Biochemist: The target is the FHA domain-containing protein from Mycobacterium kubicae: MRSRVRATVGRSSTNDIVLDDGLVSRVHAILVSTSAGVEIRDINSRNGTFVNGSRVGRALLRNGDIVTIGNTAFAVSGTELVPYRSRPAGCAPVSWRRPAW

The starting antibody Fv, numbered sequentially along its heavy (HC) and light (LC) chains, is: VH: QVQLQQSGPGLVKPSQTLSLTCGISGDSLSSSDNILNWLRQSPSRGLEWLGRTLLLSKVENDYAVSMKSRITINPDTSRNQFSLQLNSVTPEDTAVYYCARITEGSSPNGNNGGDVWGRGTLVTVSS VL: QSVLTQPPSASGTPGQRVTISCSGSSSNIGSSDVNWYQQVPGKPPKLLIYYSSKRPSGVSDRFSGSKSGTSASLAISGLQSEDEADYYCEAIEARSEDYVFGGGTKLTVL

A model of the two together, with the target as the first chain:
């Protein structure tokens, strides 16, 4: 049996994707695997979640989209958020993997 | 169509535990990224945020700093509700208590943010 | 007592434009979006503005919000008697991430 996947993004070490960035809320956003693809959902963050420069409450992510959270930017590649060249220095690459279905 | 229905006693004695429940109808607690809050309001303190619970990949709770030592918020997915417990109450805890789901942001489909509130429960702490 | 400072009252006549201010600090309004809530007496609060300037579905475009530095403002154009209510600003405190409110502004429509 497979279930939908949710992965949290935030500054707190309890998140699945941890961003060491003071502009990132403790629990900032979630990534949700849906039948239409991966959706990012902002969790009432302090400074917002941006997709291709637009602030979103939620957005279906497409390959090549740029997600910005705080000072950190990622390019969407399949089910992964990979570093975007303009991200602040010292930010670690992050990837998110789809759990078993 | 989503509604929040509050229940719980309106009179609590000092030093006891205040317990309130908020039921959700028209949506499932577990089927969305609900941000579920407890707040209170009194003439002396105004509107105060007490805490929230998030049902994500795991339960995440955030509490106001002033309340952390006394407060617990528990989601109950099987009953489609979430609760507030506030320990060791004093008359200063007398207030109208609200549960609320507050959704910020819009989707690509043009849906804007919104909110749903319970009707409020006056809780009086008195001997 | 309130973390954010609002005038305790405001007034206007029907058709006028009224603004309600909200003052905070660099640790809240200066580093957070601002929400506004309307509360009609006897009812719970209702979200009026989020992300400092956006309106939920169903909120009249007579309401607008803005933010500059450590201050925010709610503007109500074309004032109507139904706008008589209490108005609260809200921001997020940077360190604690507590939601913090202003003391409220009672708007009277004369």

Structural biologist: All structures and effects here come from computed predictions, not measurements.

Biochemist: What do HC D33M, HC K58E and LC S31W do together?

Structural biologist: HC D33 forms a salt bridge with target R41, HC K58 hydrogen-bonds to the target's T14 backbone, and LC S31 grazes target R46 and N47. Predicted affinity falls sharply, leaving no reliable pose. Losing two polar anchors may be responsible.

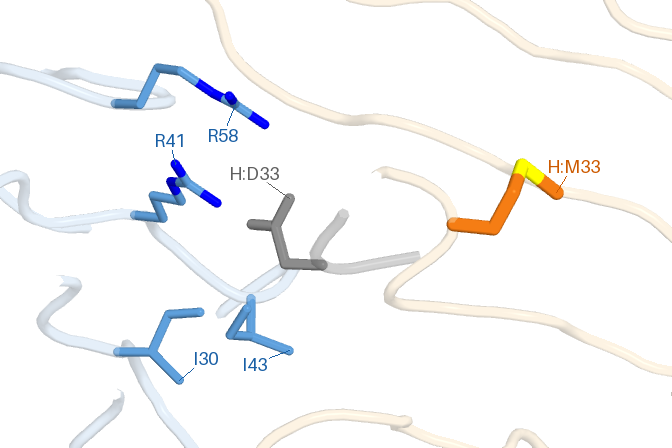
HC D33M overlaid on the parent's pose near target R41, with old side chains gray, new ones orange and target residues blue. Here and below, any dashes link polar atoms that lie close in one sampled model; the text counts only contacts that most of the models share.

Biochemist: What about HC E60P with LC S31A and S32E?

Structural biologist: HC E60 brushes target T14 and V27, and both serines brush target R46. The combination is predicted to be severely damaging, with no dependable placement. Such faint contacts hardly explain that, though proline could distort CDR-H2.

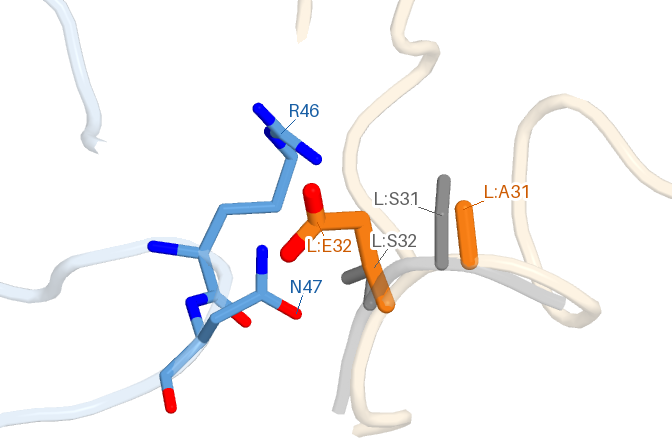
LC S31A and S32E overlaid on the parent's pose beside target R46 and N47.

Biochemist: And HC P108Q with LC S32W and Y51D?

Structural biologist: HC P108 and LC S32 skim target R58 and R46 respectively, while LC Y51 packs against target R55. The modelled interaction gets much weaker and its geometry uncertain. Removing an aromatic face from beside arginine may contribute.

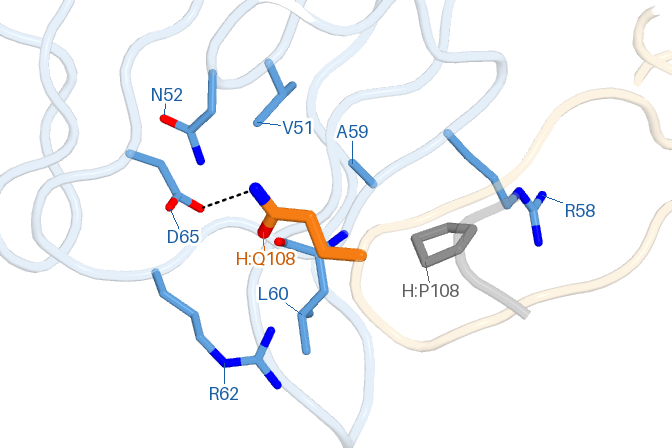
HC P108Q near target R58 and A59.

Biochemist: Suppose we combine LC S31Q and E97Q?

Structural biologist: Unlike the lightly touching LC S31, LC E97 makes a salt bridge with target R11, rests on S25 and R26, and hydrogen-bonds to the R26 backbone. This is expected to be a far weaker binder, without a settled pose. Glutamine keeps glutamate's shape, so I suspect the missing charge.

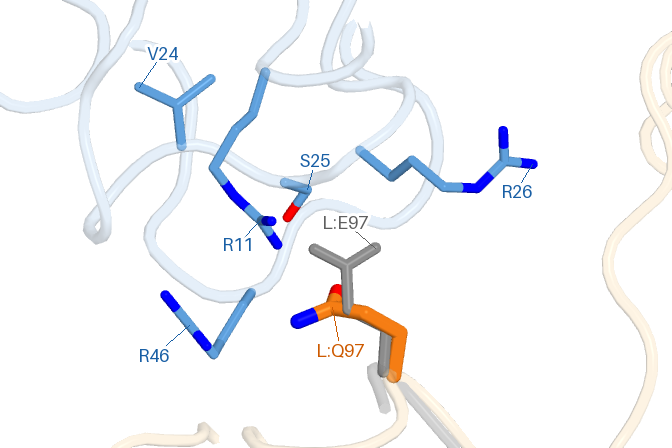
LC E97Q with target R11, S25 and R26.

Biochemist: How do HC S57T, I102V and N112G fare?

Structural biologist: HC S57 lies against target R6, HC I102 makes a backbone hydrogen bond to target N44, and HC N112 has no stable contact. Predicted affinity rises, and this becomes the parent. HC T57 now also packs on target T8, perhaps through its added methyl. The other two make no lasting contact, and HC L55 and S106 lose backbone hydrogen bonds, so the gain is hard to assign.

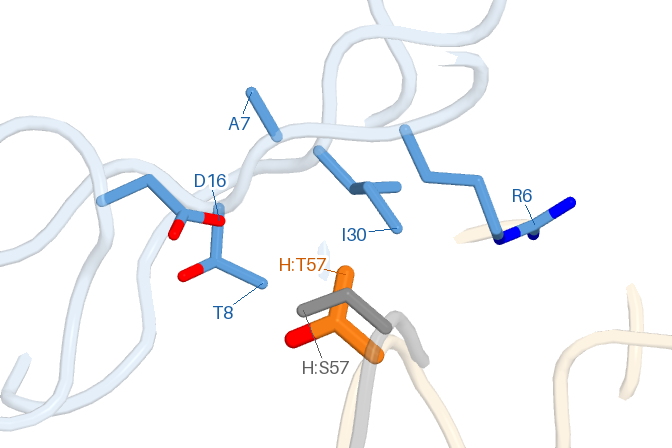
HC S57T beside target R6 and T8.

Biochemist: Next, HC S106D and S107D with LC Y51K?

Structural biologist: HC S106 now has no regular partner, HC S107 grazes target G57, and LC Y51 leans on target R55. The set is predicted to impair binding. HC D106 gains a backbone hydrogen bond to target R58, but LC K51 only skims R55, plausibly a poor exchange of aromatic packing for like charge.

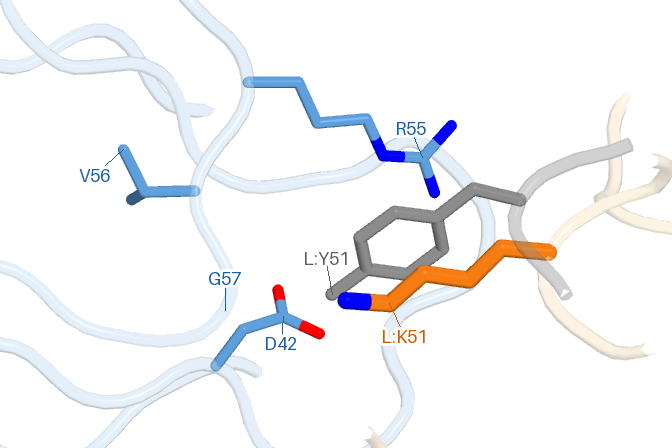
LC Y51K near target R55, V56 and G57.

Biochemist: What happens with HC S106I and LC S32T?

Structural biologist: The first serine is unengaged and the second just reaches target R46. The modelled interaction gets weaker. LC T32 packs on R46, but HC I106 finds no partner and LC E97 stops packing on target R26, which may outweigh that gain.

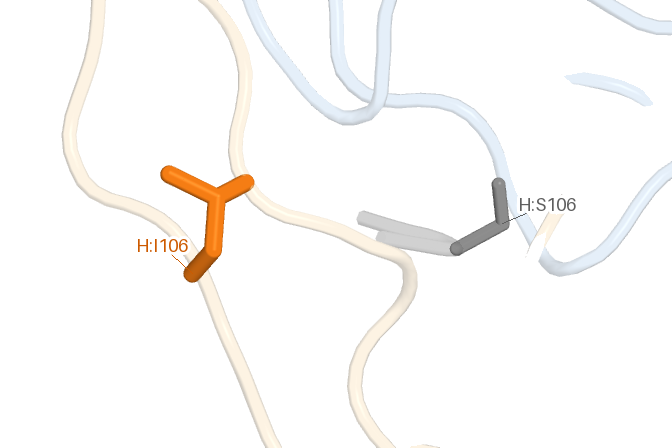
HC S106I, with the parent overlaid on the new pose and no target residue close enough to draw.

Biochemist: And HC T57R with LC I92V and A94P?

Structural biologist: HC T57 sits on target R6 and T8, and both LC residues on target R46. Predicted affinity falls steeply, and no convincing complex emerges. Arginine could repel R6, while the LC mutations could loosen the packing around R46.

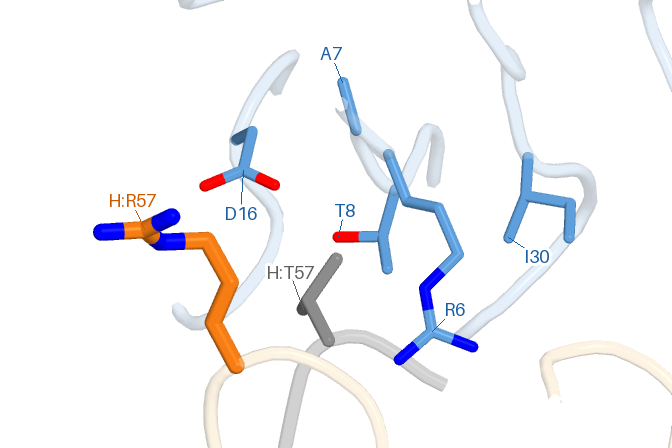
HC T57R near target R6, T8 and D16.

Biochemist: What of HC D33E with LC Y51F and Y99D?

Structural biologist: In this parent, HC D33 bridges target R6 and R41, LC Y51 contacts target R55, and LC Y99 hydrogen-bonds to target N44. These are predicted to be highly damaging, leaving the pose unresolved. Two are conservative, but even altered reach or a missing hydroxyl might matter, so I cannot single out Y99D.

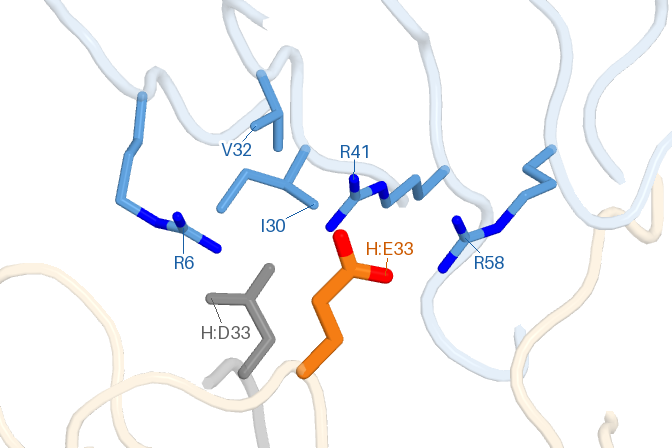
HC D33E overlaid on the parent's pose near target R6 and R41.

Biochemist: How about HC S106Q and LC D33Y?

Structural biologist: HC S106 is free, whereas LC D33 pairs with target R55. This design is expected to be a weaker binder. HC Q106 only brushes target G57 and R58. LC Y33 packs on target R46, which LC A94 leaves, and probably cannot make up for the salt bridge.

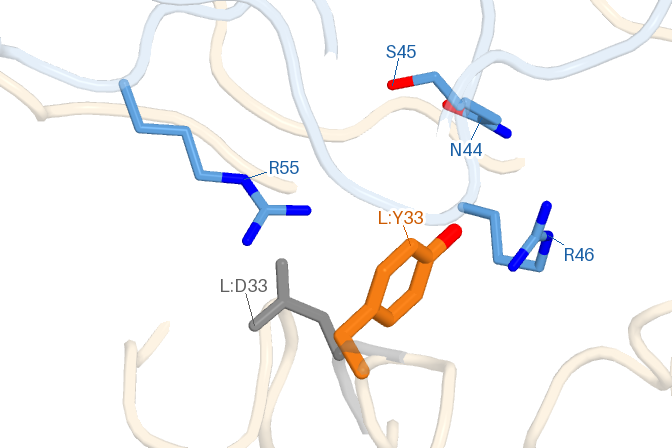
LC D33Y with target R46 and R55.

Biochemist: Then HC L56R with LC S32H and Y99N?

Structural biologist: HC L56 covers target T8, I30 and I43, LC S32 skims target R46, and LC Y99 bonds to target N44. They are predicted to impair binding greatly, with no trustworthy pose. A charge on that largely hydrophobic patch is one likely cost.

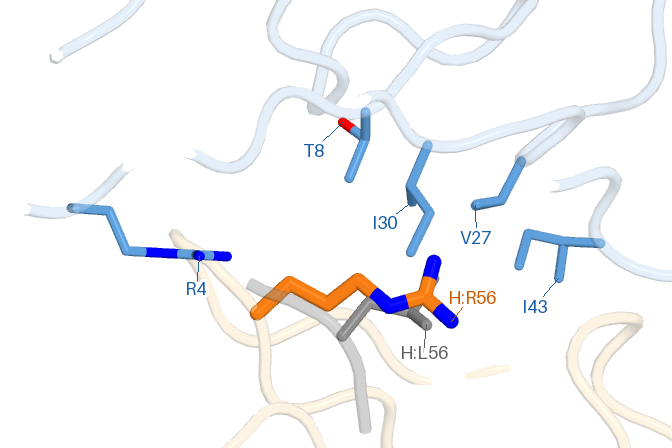
HC L56R near target T8, I30 and I43.

Biochemist: What do HC T57I, LC A94L and LC Y99K give?

Structural biologist: The parent's residues meet target R6 and T8, R46, and N44 respectively. The modelled interaction gets far weaker, and the placement is doubtful. Bulkier side chains may crowd the interface, and lysine adds positive charge against an arginine-rich surface.

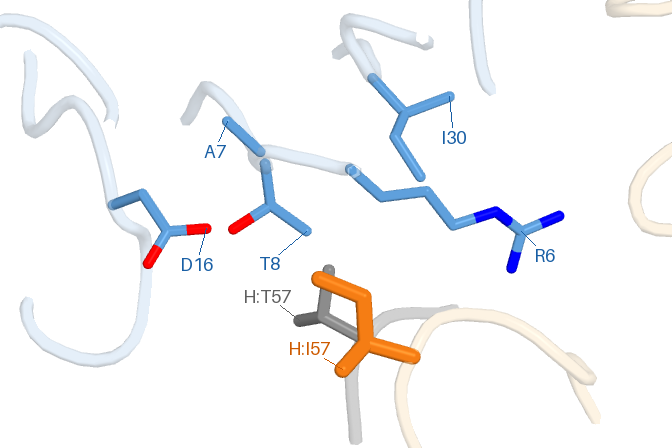
HC T57I beside target R6, T8 and D16.

Biochemist: And HC S106D with LC E97M and Y99W?

Structural biologist: HC S106 lacks a partner, LC E97 holds target R11, S25 and R26, and LC Y99 reaches target N44. Predicted affinity falls heavily, without a credible pose. As with E97Q, the lost carboxylate is suspect, though neither mutation appears alone.

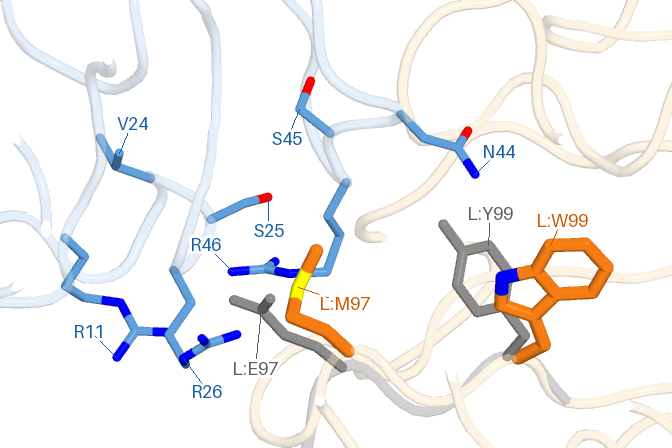
LC E97M and Y99W overlaid on the parent's pose near target R11, R26 and N44.

Biochemist: What if HC S106D joins HC G105L and LC S31Q?

Structural biologist: HC G105 grazes target D42, HC S106 is unattached, and LC S31 now has a backbone hydrogen bond to target R46. The trio is predicted to be tolerated, with essentially no change, so the parent stays. HC D106 bonds backbone to backbone with target G57 and R58, perhaps offsetting the bond LC Q31 gives up. This hints that S106D and S31Q did not drive the earlier losses.

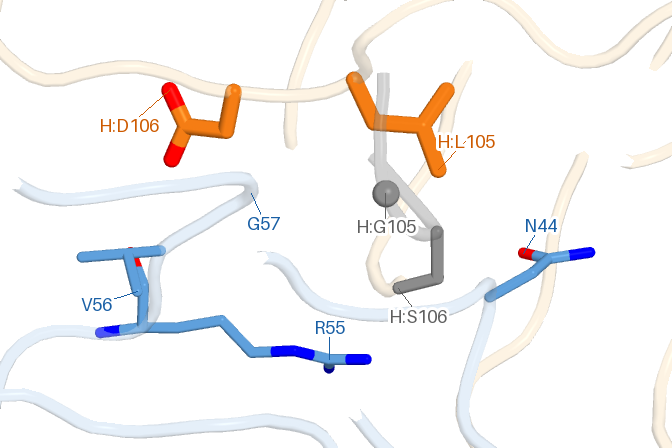
HC G105L and S106D near target V56 and G57, with the parent overlaid on the new pose.

Biochemist: How do HC D33F, HC S106Y and LC A94Y compare?

Structural biologist: HC D33 pairs with target R6 and R41, HC S106 with nothing, and LC A94 touches target R46. Expect a weaker binder. HC F33 packs on target V5, I30 and V32, and LC Y94 stays on R46, but that packing seemingly cannot replace two salt bridges.

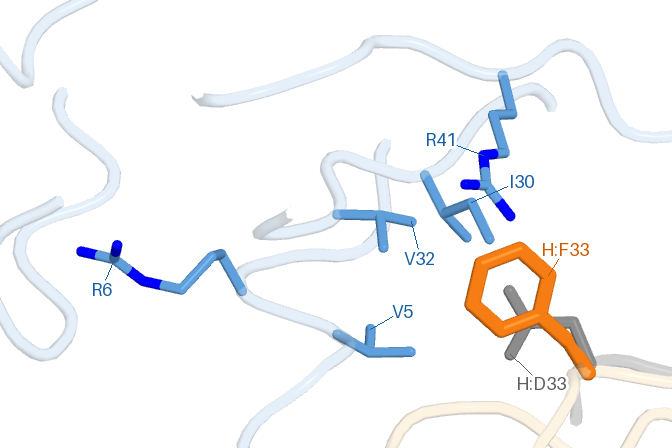
HC D33F with target V5, I30, V32 and R41.

Biochemist: And HC T103F with LC Y99H?

Structural biologist: HC T103 has no persistent contact, and LC Y99 hydrogen-bonds to target N44. The pair is predicted to be advantageous and is carried forward. HC F103 packs on target R58, possibly a cation–π contact, and HC V102 settles against N44. LC H99 only brushes N44, so tyrosine's bond appears dispensable here.

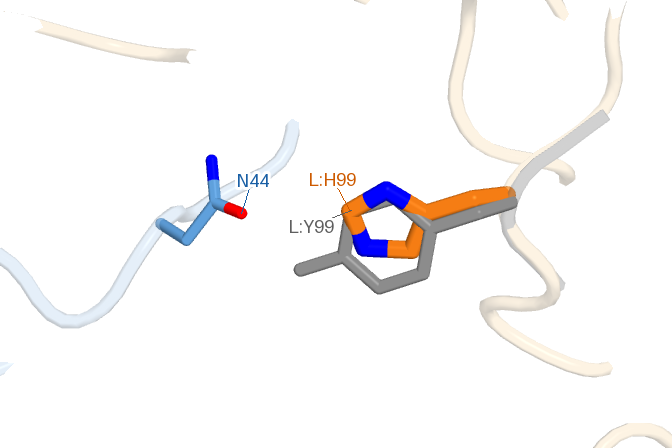
LC Y99H beside target N44.

Biochemist: What about HC N34R, L56V and E60H?

Structural biologist: HC N34 has no steady partner, HC L56 packs on target T8, I30 and I43, and HC E60 grazes target V27. They are predicted to improve binding and are kept. HC H60 packs on target T8, T14 and V27 and hydrogen-bonds to T14. HC V56 retains T8 and I30, HC R34 stays unengaged, and HC T57 gains a hydrogen bond to target D16. A closer CDR-H2 fit seems likely, though no mutation is isolated.

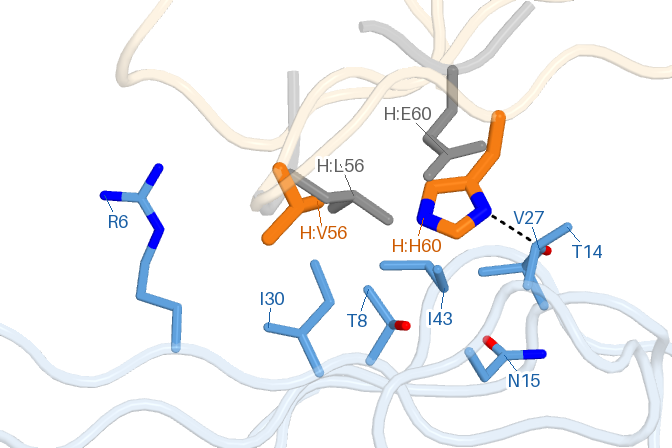
HC L56V and E60H with target T8, T14, V27 and I30.

Biochemist: Which design is best overall?

Structural biologist: That one, with a confidently modelled interface and much higher predicted affinity than the start. It carries HC N34R, L56V, S57T, E60H, I102V, T103F and N112G, plus LC Y99H: VH: QVQLQQSGPGLVKPSQTLSLTCGISGDSLSSSDRILNWLRQSPSRGLEWLGRTLLVTKVHNDYAVSMKSRITINPDTSRNQFSLQLNSVTPEDTAVYYCARVFEGSSPNGNGGGDVWGRGTLVTVSS VL: QSVLTQPPSASGTPGQRVTISCSGSSSNIGSSDVNWYQQVPGKPPKLLIYYSSKRPSGVSDRFSGSKSGTSASLAISGLQSEDEADYYCEAIEARSEDHVFGGGTKLTVL

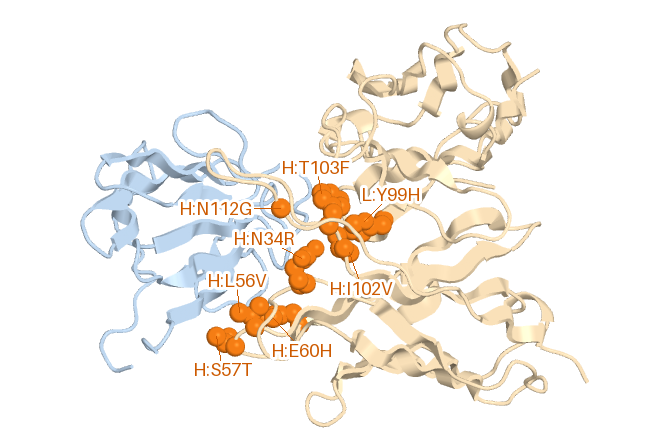
The final complex, with the target pale blue, the antibody pale orange and mutated side chains as orange spheres.

Biochemist: So what does this target want?

Structural biologist: The predictions favor acidic side chains facing its arginines: HC D33 for target R6 and R41, LC E97 for R11 and R26, HC D62 for R26, HC E104 for R58, and LC D33 for R55. They also favor aromatic LC Y51 on target R55, aliphatic LC I92 on R46, and hydrophobic HC I35 and V56 on I43 and I30. Polar HC T57, K58 and H60 supply hydrogen bonds to target D16 and T14.

Most mutations come in groups, so individual lessons are tentative. Still, the predictions argue against removing the acids at HC 33, LC 33 or LC 97, placing arginine at HC 56 or 57, or swapping LC Y51 for a charged residue.